Mutating a minibinder against an archease domain

The target was an archease domain-containing protein from a Euryarchaeota archaeon.

Target sequence: MSWWIMPTTADIGFRAFSDSPMGILRESALALQGIQLSDTGKEFLDGHIRHVAEWSIPFGRLDIERTLVRWLEEVLYNSYVEDKWLVESEIFLDQEYLRAQVLWVDSRDVELEIEVKAVTLHDLVVREISPGEVVSGVEGVPAFEGPGWMAQVVLDI

Starting binder sequence: EPTIELVFDPGNGVFEFRPKNGRPSREQRERVQELVREMREEAEGGVITDRLLLRYARRIAAALR

In silico complex, binder last:
Amino acid sequence: MSWWIMPTTADIGFRAFSDSPMGILRESALALQGIQLSDTGKEFLDGHIRHVAEWSIPFGRLDIERTLVRWLEEVLYNSYVEDKWLVESEIFLDQEYLRAQVLWVDSRDVELEIEVKAVTLHDLVVREISPGEVVSGVEGVPAFEGPGWMAQVVLDI
Amino acid sequence: EPTIELVFDPGNGVFEFRPKNGRPSREQRERVQELVREMREEAEGGVITDRLLLRYARRIAAALR
Repeated sequence: MSWWIMPTTADIGFRAFSDSPMGILRESALALQGIQLSDTGKEFLDGHIRHVAEWSIPFGRLDIERTLVRWLEEVLYNSYVEDKWLVESEIFLDQEYLRAQVLWVDSRDVELEIEVKAVTLHDLVVREISPGEVVSGVEGVPAFEGPGWMAQVVLDI
Repeated sequence: EPTIELVFDPGNGVFEFRPKNGRPSREQRERVQELVREMREEAEGGVITDRLLLRYARRIAAALR
């Protein structure tokens, strides 16, 4: 599926679409990472060695919106604290954990266009779109007709 | 902490996968080479995307267990 930047007045956001709840977690991480990179940063990552890892976070009984926020916070933590820039993932959910198999690239010296301070709860949406249901577009984001999933996230920059 | 390290250099298309402790057996190396060949055949236009790579990385890790 894919994601689009959603311009805002003081912050930045995105909408992501997928055919599954695990796919929306994956696509949202790609959106988070993609928003931050300059064109030079994107070219930098293309030429670098990929590392395979498994990341996990306690999932518990969180709803899908809280799960997305927690996942994106883990991605940010790895990007800024561990110098591990996620470039792809596959998500597995069970009763106790979100487990992600990831590809990451060493991101020391990666050029960023935008630095993200936090994932916010402002206008946060994660929901299933029914077959035949149309979610209207916003500036820069096309309309989407289900079936599928959508995530809308506003980031603090 | 992962026990297996996968290294892929997209510049030359070299793919290396090794256990943290010890060296893979000849049988394990042969299975990995077969999986890498399959991955390259699946690659459209000879491009190994991150999604394709991650899918095969799981199978390669299993072959090295």

All structures and binding outcomes here were computed, and none has experimental support.

The binder with D to G at position 50 was predicted to underperform the starting sequence, which served as the working design. Binder D50, in the second helix, had formed a salt bridge with target R50 and rested against target E88 and L103. Glycine only grazed the latter two and had no charge to offer the arginine, which probably explains the decline. Elsewhere, binder P10 reached target D46, and binder R58 left target F92.

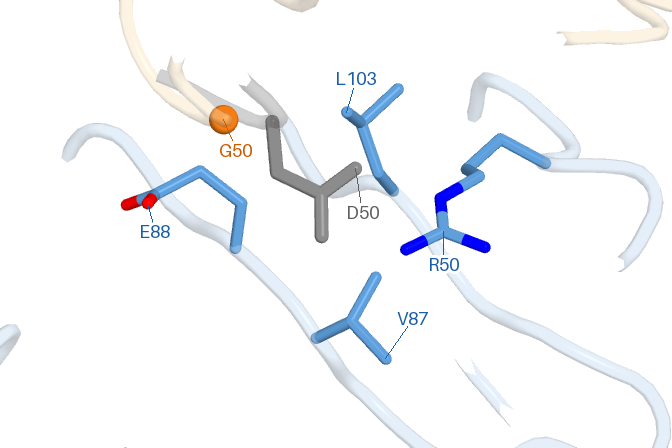
D to G at binder position 50 near target R50, V87, E88 and L103, with the old side chain gray, the new one orange and target residues blue. Dashes in these pictures mark polar contacts in a single prediction; the discussion ignores those that don't recur across predictions.

Carrying D to S at position 50, the binder was predicted to bind worse than the working design. No reliable bound arrangement emerged, so there were no new contacts to read. Serine is polar but short and neutral, and presumably could not replace the aspartate's charge pairing with target R50.

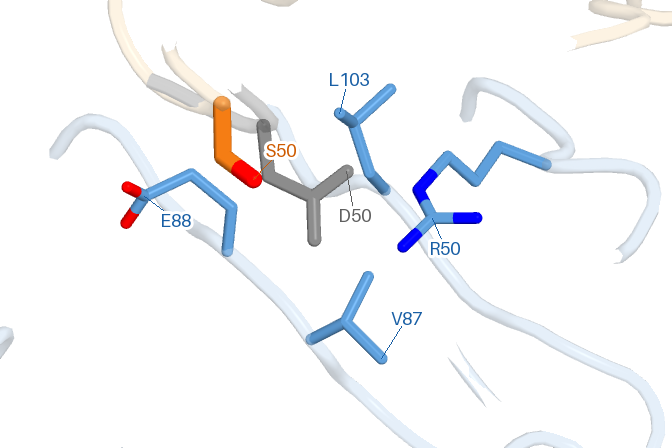
D to S at binder position 50, with target R50, V87, E88 and L103.

With L to I at position 6, binding was expected to be comparable. This residue in the binder's first strand lay against target V52 as either isomer, suggesting that either hydrophobic shape would serve. Binder A57 and R58 lost touch with target V52 and F92, respectively, at no evident cost.

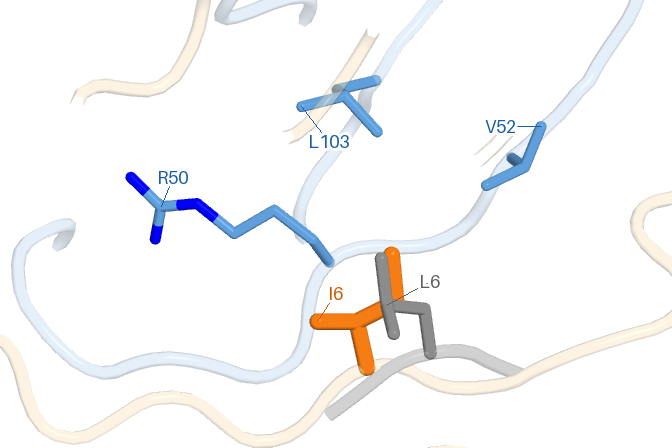
L to I at binder position 6, with target R50, V52 and L103 and the old binder overlaid on the new pose.

The design with D to V at position 9 matched the working design in predicted binding. The aspartate had only brushed target I49, and valine made no lasting contact. The backbone hydrogen bond to target R50 passed from binder F8 to L6, and binder P10 left target H48, so the strand seemed able to settle in more than one way.

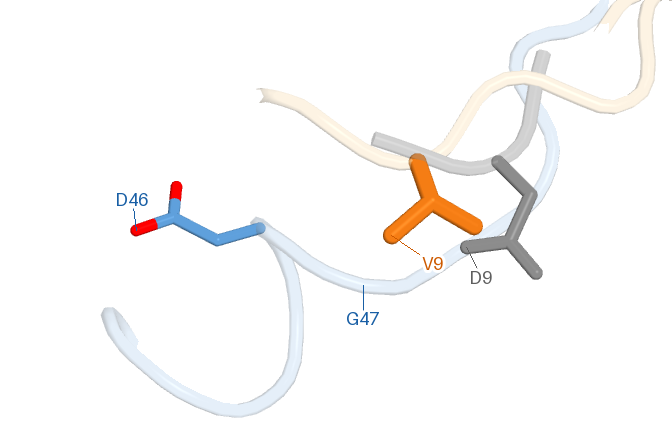
D to V at binder position 9, with target D46 and G47 and the old binder overlaid on the new pose.

Carrying F to M at position 8, the binder was modelled to bind like the working design. Binder F8 had hydrogen bonded to target R50, backbone to backbone. Methionine merely skimmed target H48, I49 and R50, and binder P10 again left target H48. The aromatic ring was apparently dispensable.

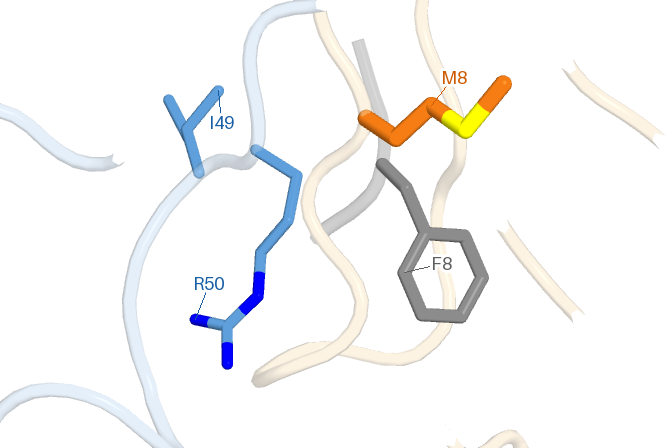
F to M at binder position 8, with target I49 and R50.

After P to R at position 2, binding was likely to be much the same. Neither residue engaged the target consistently from this loop at the binder's N terminus, so the added positive charge presumably found no partner.

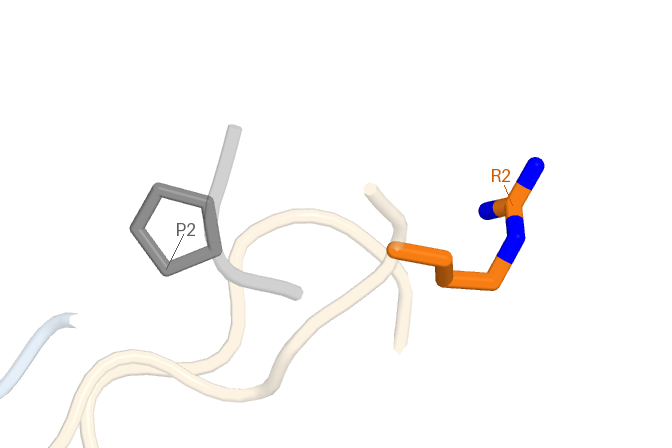
P to R at binder position 2, with the old binder overlaid on the new pose and no target residue near enough to draw.

The binder with F to L at position 8 was predicted to equal the working design. Leucine had no persistent target contact, and binder P10 came away from target G47 and H48, but binder L6 took over the backbone hydrogen bond to target R50. As with methionine, a nonaromatic hydrophobic side chain appeared sufficient.

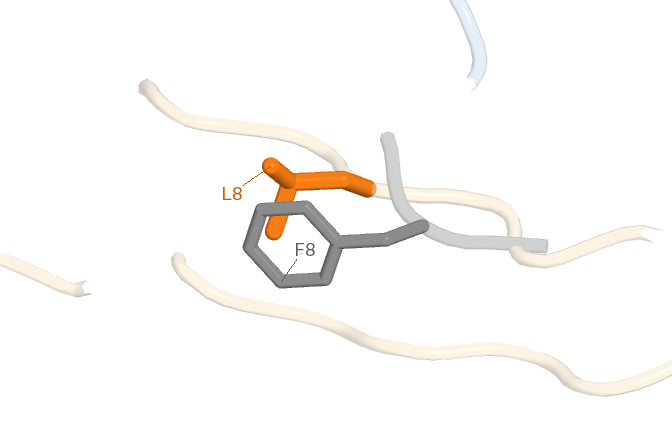
F to L at binder position 8, with no target residue near enough to draw.

Carrying R to H at position 58, the binder was expected to bind about as well as the working design. From the second helix, binder R58 had made a salt bridge with target E90 and leaned on target F92 and Q101. The shorter histidine kept only a glancing contact with Q101, which suggests that this salt bridge contributed little.

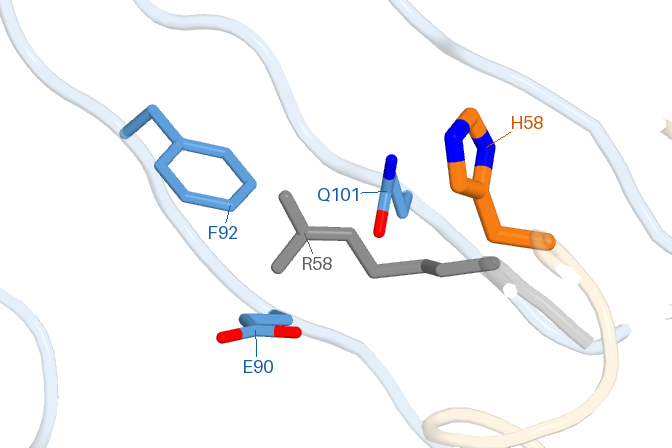
R to H at binder position 58, with target E90, F92 and Q101.

With R to Q at position 58, predicted binding was comparable. Glutamine packed against target Q101 but gave up target E90 and F92. Unlike the charge at binder position 50, this one seemed expendable, perhaps because an exposed ion pair gains little over separate hydration of its partners.

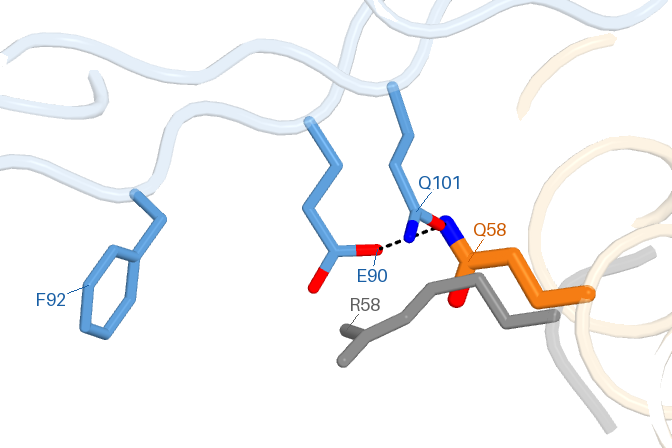
R to Q at binder position 58, with target E90, F92 and Q101.

The design with I to L at position 4 was computed to be on a par with the working design. The isoleucine, early in the binder's first strand, had scarcely reached target V52, and leucine made no regular contact. There was probably little to lose.

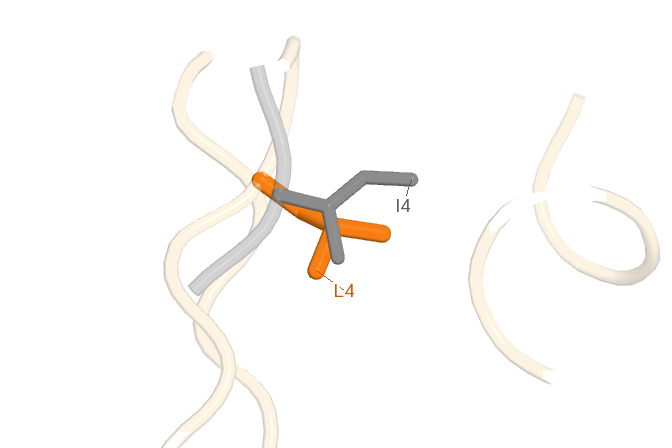
I to L at binder position 4, with no target residue near enough to draw.

Carrying D to F at position 50, the binder was predicted to bind far worse than the working design. The complex could not be modelled with confidence. Like glycine and serine, phenylalanine removed the charge facing target R50, and its bulky ring may also have fitted poorly beside target E88 and L103.

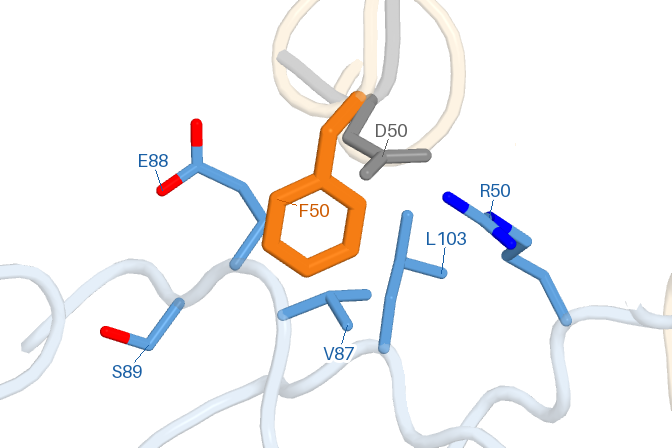
D to F at binder position 50, overlaid on the earlier design's pose, with target R50, V87, E88, S89 and L103.

With L to V at position 53, binding was expected to be better, and this became the working design. The leucine, a helical turn from binder D50, had touched target R50 and L103, whereas valine touched only L103. A smaller side chain may have left the arginine more room while preserving the hydrophobic contact, though the contacts alone did not establish that.

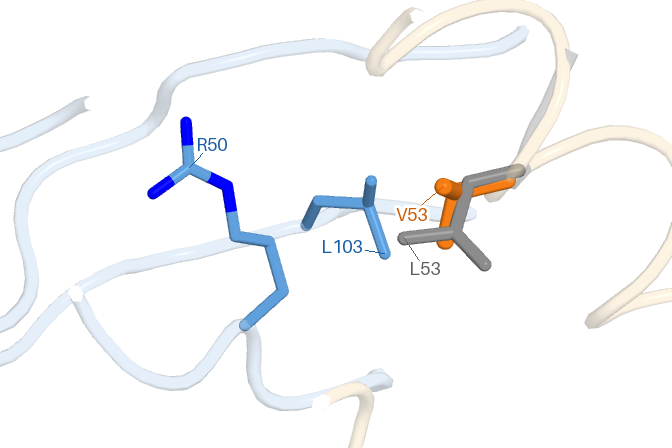
L to V at binder position 53, with target R50 and L103.

The binder with T to I at position 3 was predicted to fall short of the new working design. Neither side chain held a target contact from this loop, but the following strand changed. Binder L6 lost its backbone hydrogen bond to target V52, and binder V7 and D9 left target H51 and I49, respectively, while binder E5 gained packing against target H51. The harm was probably indirect, through poorer strand pairing.

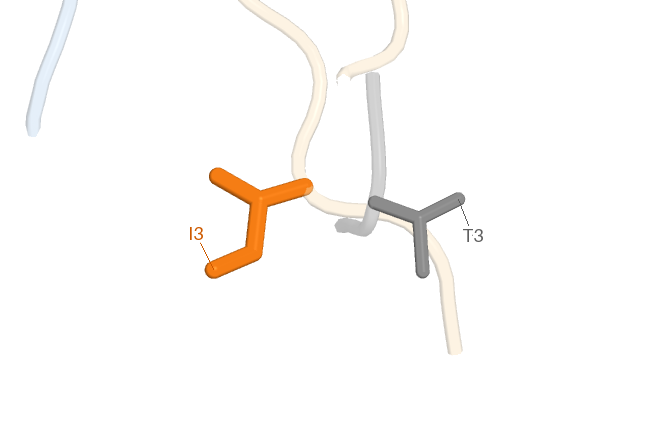
T to I at binder position 3, with no target residue near enough to draw.

Carrying V to T at position 7, the binder was predicted to bind better, and it replaced the working design, retaining V53. Both side chains lay against target I49 and H51, and a hydrogen bond from binder E5 to target H51 disappeared, so the contacts did not explain the gain. Threonine keeps valine's strand-favoring branched shape, and its hydroxyl may suit a partly exposed spot beside a histidine.

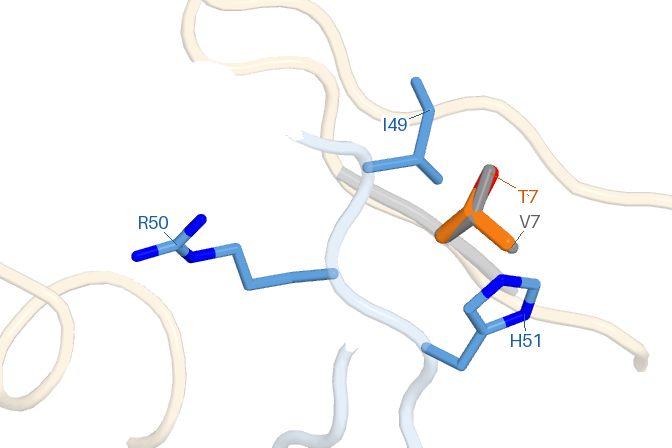
V to T at binder position 7, with target I49, R50 and H51.

After L to F at position 54, binding was likely to be poorer. Binder L54 sat on the target's sheet, across E88, S89, E90, Q101, V102 and L103, and phenylalanine covered the same residues. However, binder D50 lost its packing on target E88 and L103, and binder A57 left target V52. The larger ring may have displaced the helix, and a new salt bridge between binder R51 and target E88 did not compensate.

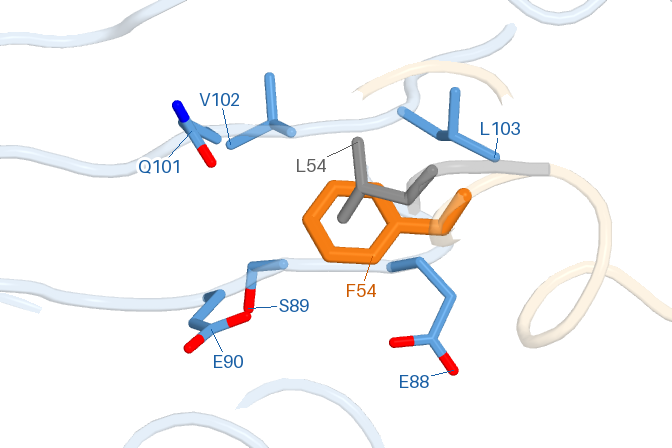
L to F at binder position 54, with target E88, S89, E90, Q101, V102 and L103.

The design with A to K at position 61 was modelled to match the working design and was not kept. Alanine, farther along the second helix, had made no stable target contact, while lysine reached target Q101 with a hydrogen bond. Such a bond from a flexible, peripheral side chain probably added little.

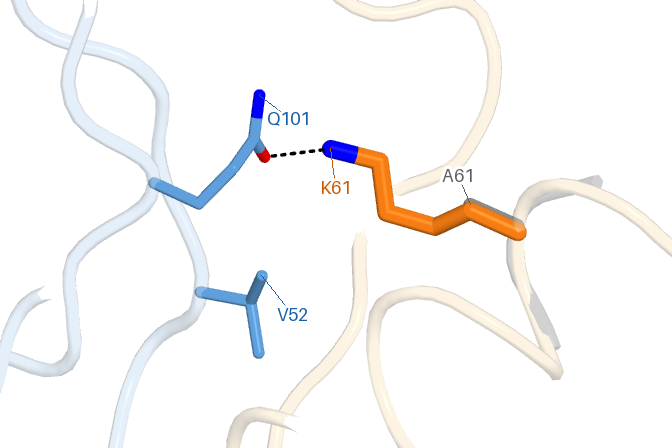
A to K at binder position 61, with target V52 and Q101.

The best design overall combined L to V at position 53 with V to T at position 7. It had a confidently modelled interface and was predicted to bind far better than the starting sequence.

Final binder sequence: EPTIELTFDPGNGVFEFRPKNGRPSREQRERVQELVREMREEAEGGVITDRLVLRYARRIAAALR

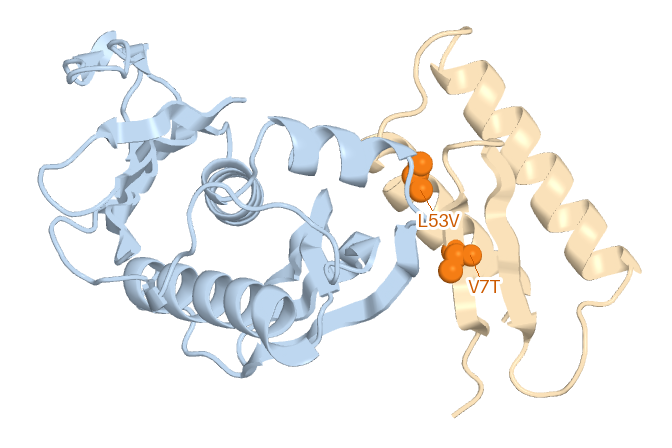
The final complex, with the target pale blue, the binder pale orange and the side chains changed from the start as orange spheres.

Against this target, the predictions favored a strand paired along the target's sheet and a helix lying on its face. Binder L6 and F8 made backbone hydrogen bonds to target V52 and R50, with an aliphatic side chain at position 6 covering V52 and threonine preferred to valine at position 7, beside target I49 and H51. On the helix, the predictions favored aspartate at position 50 to pair with target R50, the compact valine at 53 against target L103, and leucine at 54 across the sheet.

Binder positions 2, 4, 6, 8, 9, 58 and 61 tolerated the mutations tried, without predicted gain. The changes to avoid were removing the negative charge at position 50, enlarging position 54 to phenylalanine, and placing isoleucine at position 3, where even a residue outside the interface appeared able to disturb the strand pairing.